Q: The target is the protein GlcG from Oceanospirillales: MKVRHCLTDKDVQSIANAARHFAQQHNWPVAIAIVDDGGHLLNLQRLEDAAPMTVEMATAKARTAALTRRPTQFYEELILGQGRLSFLATPMTGLLEGGLPIYVRDNVIGAIAVSGVSSAQDTQVAQSGIDALEQA

The starting minibinder is: SNFMSDEEIKEFLEKPVEYVLYFKYMLSKTDDVDEMYKLLSEKESFKNMLREDIEELEEEKEEDPGEKERIEFLIKTLEKMIEELEKLNN

A: All the structures and outcomes here are computed, with each design judged at its predicted interface, and none is measured.

Q: What do the binder mutations V17L, L21F and Y25L do?

A: The modelled interface deteriorates sharply. The original side chains, all on the binder's first helix, touch the target: Val17 at Leu96, Leu21 at Thr93, Leu95 and Leu96, and Tyr25 at Glu56 and Thr93. The mutant cannot be placed reliably, so no single mutation can be blamed.

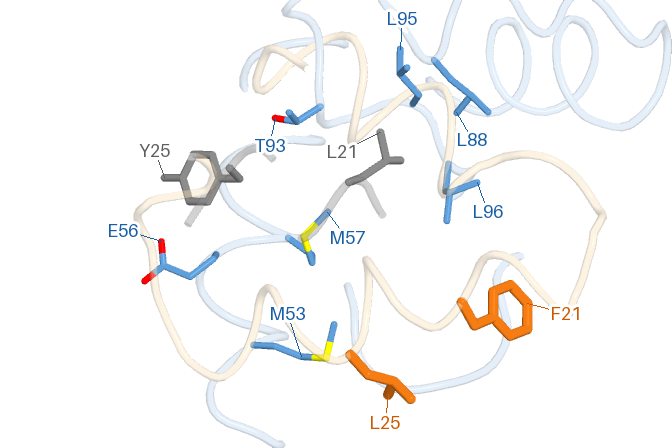
L21F and Y25L near target Glu56, Thr93 and Leu96, with old side chains gray, new ones orange and target residues blue. Throughout, dashed lines are the polar contacts of just the one model drawn; a bond that most other predictions lack is treated as absent in the text.

Q: What about E14R, K29I and E84L?

A: This is a far poorer predicted binder, with no dependable position on the target. Arg14 would relieve charge repulsion with target Glu76, but replaces a hydrogen-bond partner of target Ser119. Ile29 cannot keep the salt bridge to target Glu56, and Leu84 changes the third helix where it meets target Leu88 and Ala89.

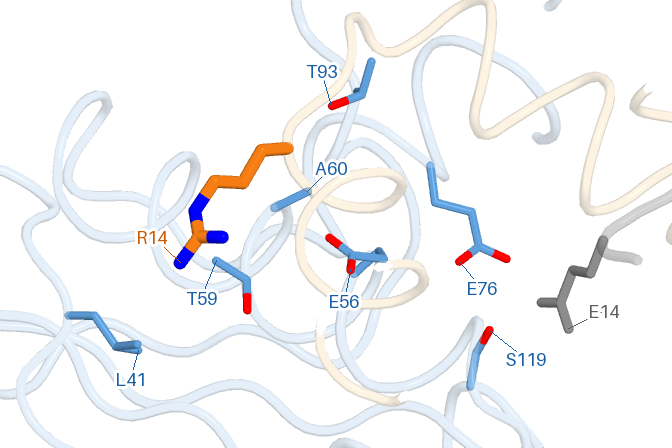
E14R with target residues including Glu76 and Ser119.

Q: And L21F with Y25L, leaving Val17 alone?

A: The pair is predicted to be very harmful. Again no convincing complex forms, so the first mutant's collapse does not require V17L. Reshaping both side chains beside target Thr93 may disturb the fit.

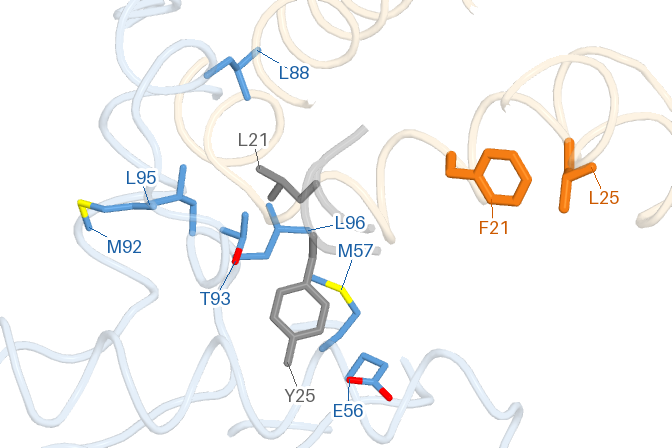
L21F and Y25L beside target Glu56, Thr93, Leu95 and Leu96.

Q: How do K10Y, Y19W and K29Y fare?

A: They are predicted to diminish binding greatly, leaving the binder's placement uncertain. The lysines lie against target Glu76 and Glu56, so their loss plausibly costs charge complementarity. Tryptophan also adds bulk where binder Tyr19 meets target Met53.

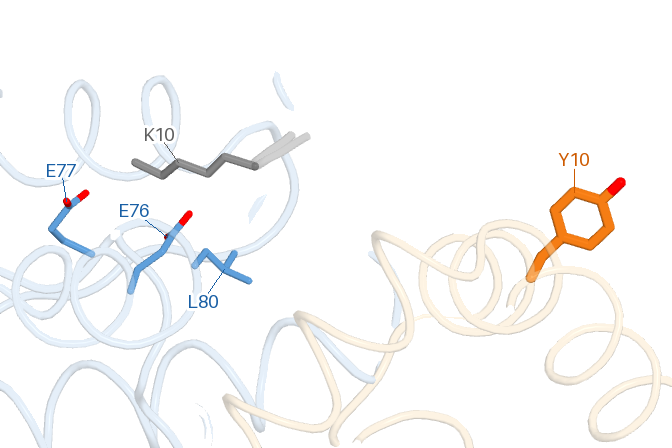
K10Y near target Glu76, Glu77 and Leu80.

Q: What happens with Y19H and L21F?

A: The modelled interface deteriorates badly, and no trustworthy arrangement emerges. The ring facing target Met53 shrinks while the side chain facing target Leu95 and Leu96 grows. L21F recurs in these setbacks, but never alone.

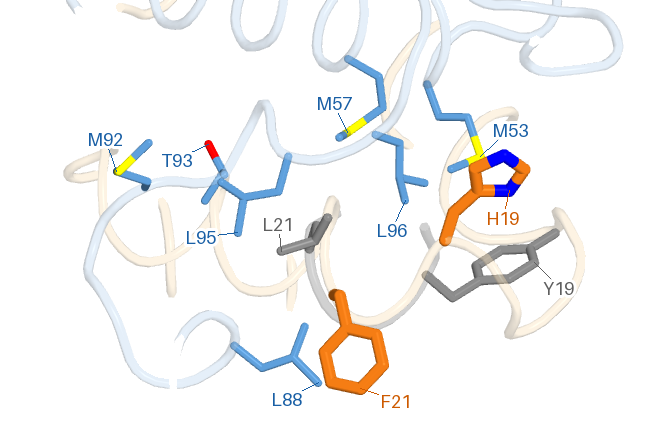
L21F and Y19H with target Met53, Thr93, Leu95 and Leu96.

Q: What do V17L and D53V give?

A: The modelled interface improves, and this mutant becomes the current lead. Val17 reaches only target Leu96, whereas the longer leucine also meets Leu80 and Leu88, apparently filling that hydrophobic patch better. Binder Lys76 gains contact with target Leu85. Binder position 53, on the second helix, has no lasting target contact either way, though an indirect contribution is possible.

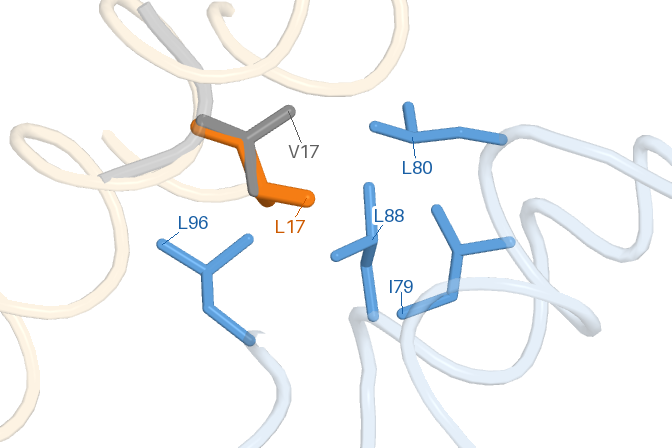
V17L among target Ile79, Leu80, Leu88 and Leu96.

Q: On that lead, what about E14I, Y22A and K24L?

A: Predicted binding falls steeply, with no credible docking. Isoleucine cannot hydrogen-bond to target Ser119, and alanine removes the ring covering target Met53, Glu56 and Met57. Leucine cannot reproduce binder Lys24's hydrogen bonds to the backbone of target Leu88 and Thr90.

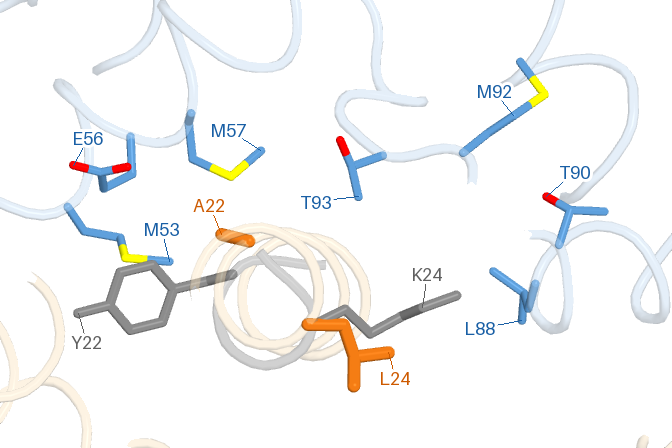
Y22A and K24L near target Met53, Met57, Leu88 and Thr90.

Q: And E14Q, E52L and L88M?

A: They make a poorer predicted binder. Gln14 looks favorable, keeping the bond to target Ser119 and replacing repulsion from target Glu76 with a hydrogen bond. Binder positions 52 and 88 stay off the interface. Binder Lys24 gains a backbone bond to target Met92, while binder Lys76 leaves target Leu85. These contacts do not clearly explain the decline.

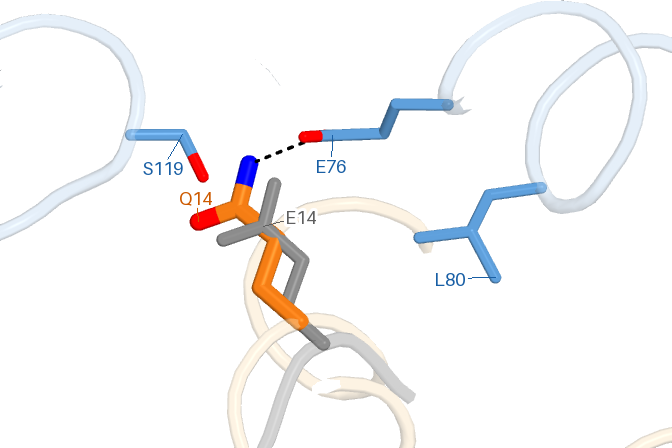
E14Q beside target Glu76, Leu80 and Ser119.

Q: What is the effect of Y19M and K80L?

A: The combination is predicted to be harmful. Both new side chains keep their target partners, Met53 and Leu85 respectively, and binder Leu17 gains target Ile79. However, binder Tyr22 loses target Glu56 and binder Lys76 loses target Leu85, suggesting an unfavorable shift in packing.

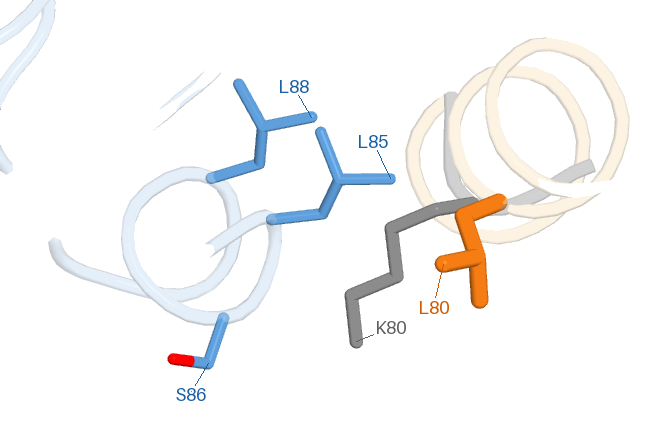
K80L near target Leu85, Ser86 and Leu88.

Q: How about E14I, L21V and K80R?

A: The modelled interface deteriorates greatly. Ile14 only grazes the target, without the hydrogen bond to Ser119. The shorter Val21 trades target Leu96 for Met57. Arg80 adds target Leu88 to its Leu85 contact, but binder Leu17 loses Leu88. A loosened first helix is a plausible cause.

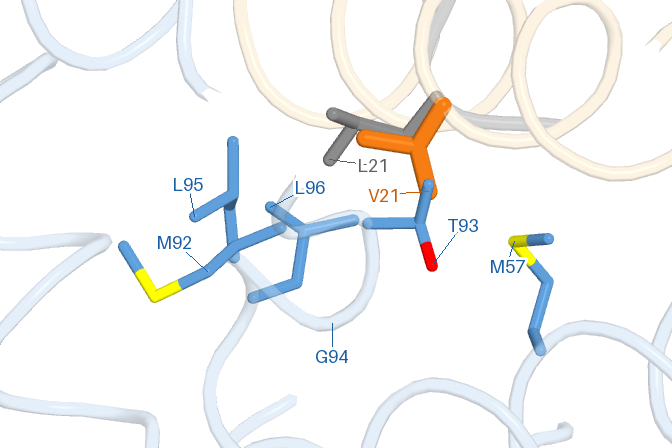
L21V beside target Met57, Thr93, Leu95 and Leu96.

Q: What comes of E14D, Y22M and K76I?

A: A much poorer predicted binder results, with no well-defined binding mode. Aspartate keeps the charge but may be too short to reach target Ser119. Methionine lacks tyrosine's broad face against target Met53 and Met57, and isoleucine replaces the long lysine touching target Leu85.

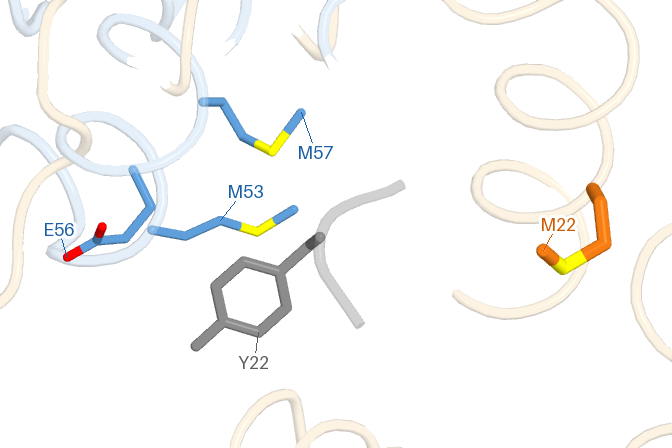
Y22M with target Met53, Glu56 and Met57.

Q: And Y25L, K38R and K80A?

A: Together they are predicted to boost binding, and they carry forward into the current lead. Leu25 keeps target Glu56 and Thr93 but gives up Ala60, Ala80 still touches target Leu85, and binder position 38 stays off the interface. Binder Leu17 and Phe73 lose target Leu88 and Gly83, respectively. Smaller side chains may let the helices settle better, though the contacts alone do not account for the gain.

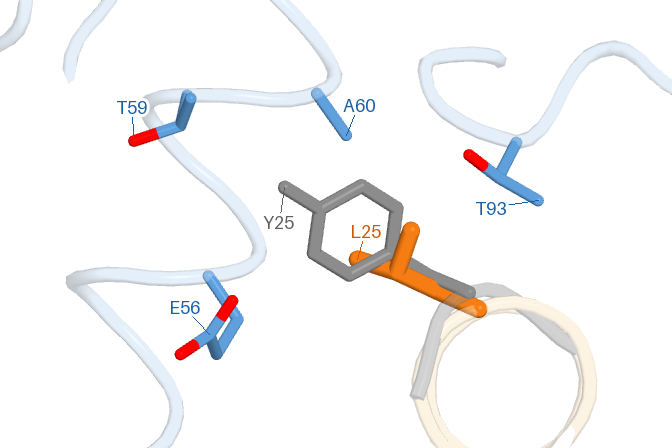
Y25L near target Glu56, Ala60 and Thr93.

Q: From there, what do L13F, M26H and E84F do?

A: They are predicted to be severely harmful, and the complex is no longer modelled with confidence. Each puts a rigid ring where a more flexible side chain meets the target, at Leu80, Glu56 and the Leu88–Ala89 pair respectively. Crowding is one possible reason.

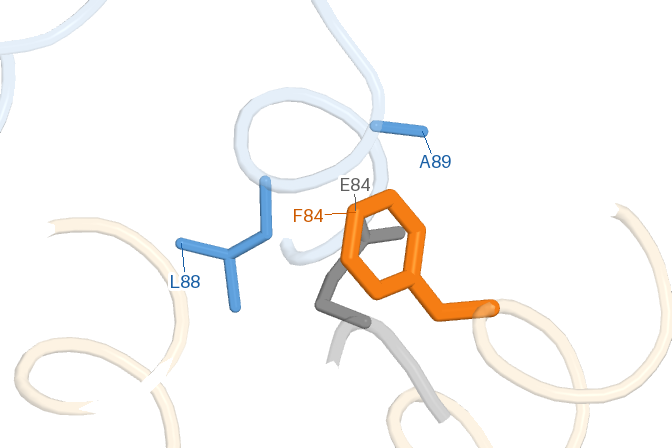
E84F beside target Leu88 and Ala89.

Q: What about L13V with K29V?

A: Predicted binding diminishes. Val13 still touches target Leu80, and binder Leu17 regains target Leu88. Val29, however, makes no stable contact, so the lost salt bridge to target Glu56 is the likeliest cost.

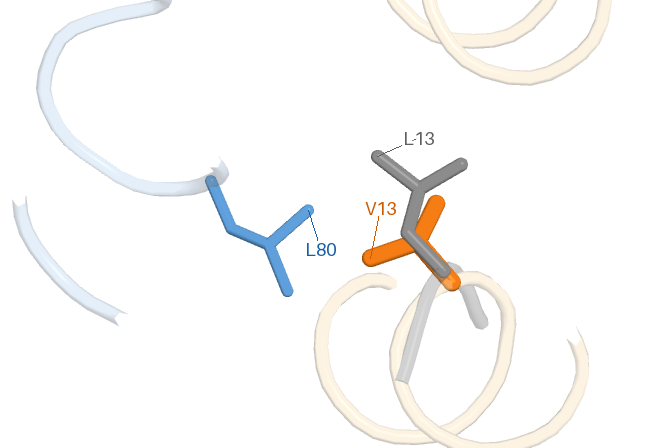
L13V next to target Leu80.

Q: How do L25I and A80L compare?

A: The modelled interface deteriorates. Ile25, branched nearer the backbone, keeps target Thr93 but loses Glu56, while binder Leu80 still meets target Leu85. Binder Leu17 and Leu21 gain target Leu88 and Met57, but binder Tyr22, Lys76 and Glu84 lose target Met57, Leu85 and Ala89, respectively. Both mutants with leucine at 80 lose the Lys76 contact, hinting at a poor local fit.

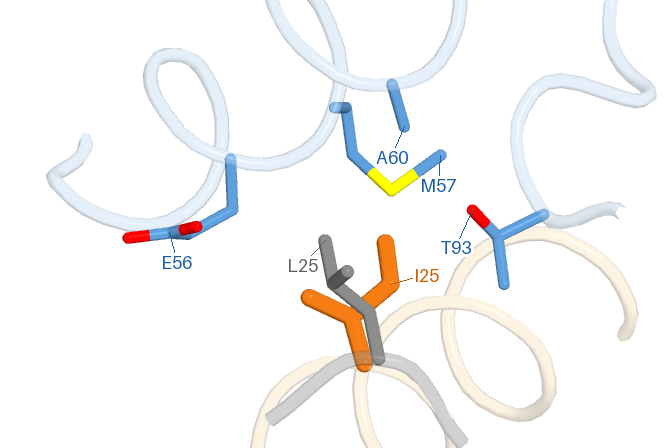
L25I near target Glu56, Met57 and Thr93.

Q: What happens with L21F, K29R and F73L?

A: The trio is predicted to be helpful and becomes the current lead. Phe21 keeps leucine's target partners, Thr93, Leu95 and Leu96, and extends to Ile79 and Leu88, probably filling the hydrophobic site more fully. Arg29 preserves the salt bridge to target Glu56, while Leu73 gives up phenylalanine's contact with target Leu80. Binder Leu17 gains target Ile79, though binder Glu14 now also nears the like-charged target Glu97. Since earlier mutants containing L21F fare badly, its value seems to depend on the surrounding sequence.

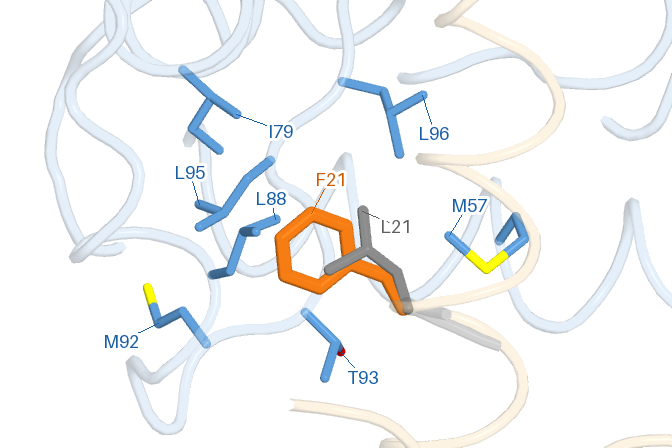
L21F among target Ile79, Leu88, Thr93, Leu95 and Leu96.

Q: On this lead, what do Y19H, M36K and K61R change?

A: They are predicted to be harmless, with no clear gain, so the current lead stays. His19 touches target Met53 as tyrosine does, suggesting a smaller ring suffices. Binder positions 36 and 61, on the second helix, do not engage the target.

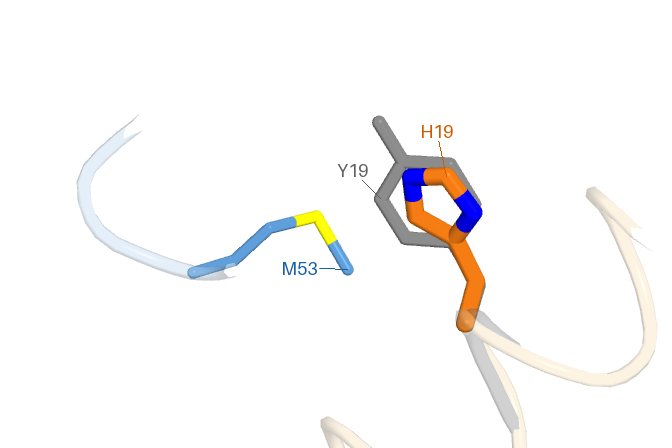
Y19H beside target Met53.

Q: And L13M, M26W and E84L?

A: The mutant is a far poorer predicted binder and cannot be positioned with certainty. Methionine alters the contact with target Leu80, tryptophan adds bulk beside target Glu56, and leucine removes a charge near target Leu88 and Ala89. Their separate effects are unknown.

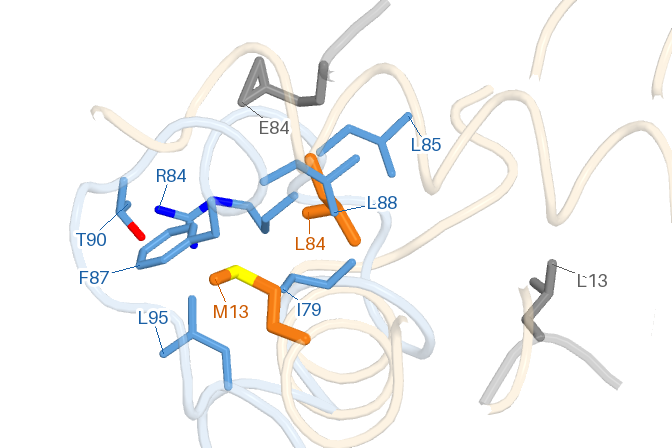
E84L and L13M with target residues including Ile79, Leu85 and Leu88.

Q: What about E14P, L17F and E84L?

A: The modelled interface deteriorates drastically, yielding no reliable complex. Proline cannot bond to target Ser119 and may distort the first helix. Phenylalanine may overfill Leu17's place among target Ile79, Leu80 and Leu96, and binder Glu84 again loses its charge.

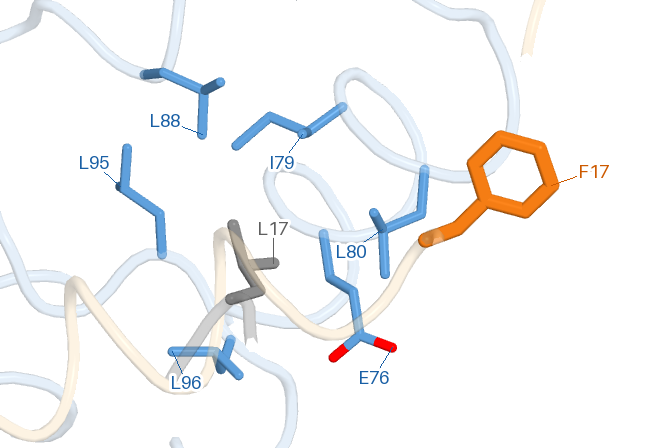
L17F near target Ile79, Leu80 and Leu96.

Q: Which design is best overall?

A: It carries V17L, L21F, Y25L, K29R, K38R, D53V, F73L and K80A. It is a far better predicted binder than the start, with a confidently modelled interface.

Its sequence is: SNFMSDEEIKEFLEKPLEYVFYFKLMLSRTDDVDEMYRLLSEKESFKNMLREVIEELEEEKEEDPGEKERIELLIKTLEAMIEELEKLNN

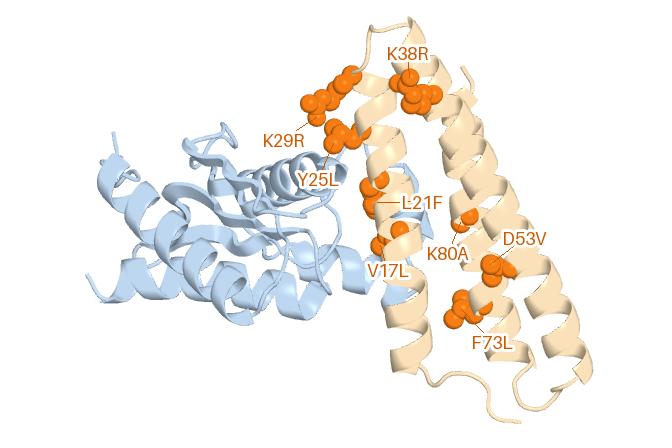
The final complex, with the target pale blue, the binder pale orange and side chains that differ from the start as orange spheres.

Q: What does this target want from a binder?

A: The predictions favor a first helix that fills the hydrophobic patch of target Ile79, Leu80, Leu88, Leu95 and Leu96 with binder Leu13, Leu17 and, in the right background, Phe21. Binder Tyr22 and a ring at 19 cover the target's Met53 region, while Leu25 and Met26 lie against target Glu56.

Around that core, they favor polar anchors: binder Glu14 and Glu18 hydrogen-bonding to target Ser119 and Ser115, Lys24 bonding to the target backbone, and lysine or arginine at 29 pairing with target Glu56. On the third helix, binder Thr77 and a small Ala80 meet target Leu85, and Glu84 meets target Leu88 and Ala89.

The predictions disfavor mutants that replace Glu14 or Tyr22, remove the positive charge at 29, put rings at 26 or leucine at 80, or make 84 hydrophobic. Because every mutant combines mutations, these preferences remain inferences.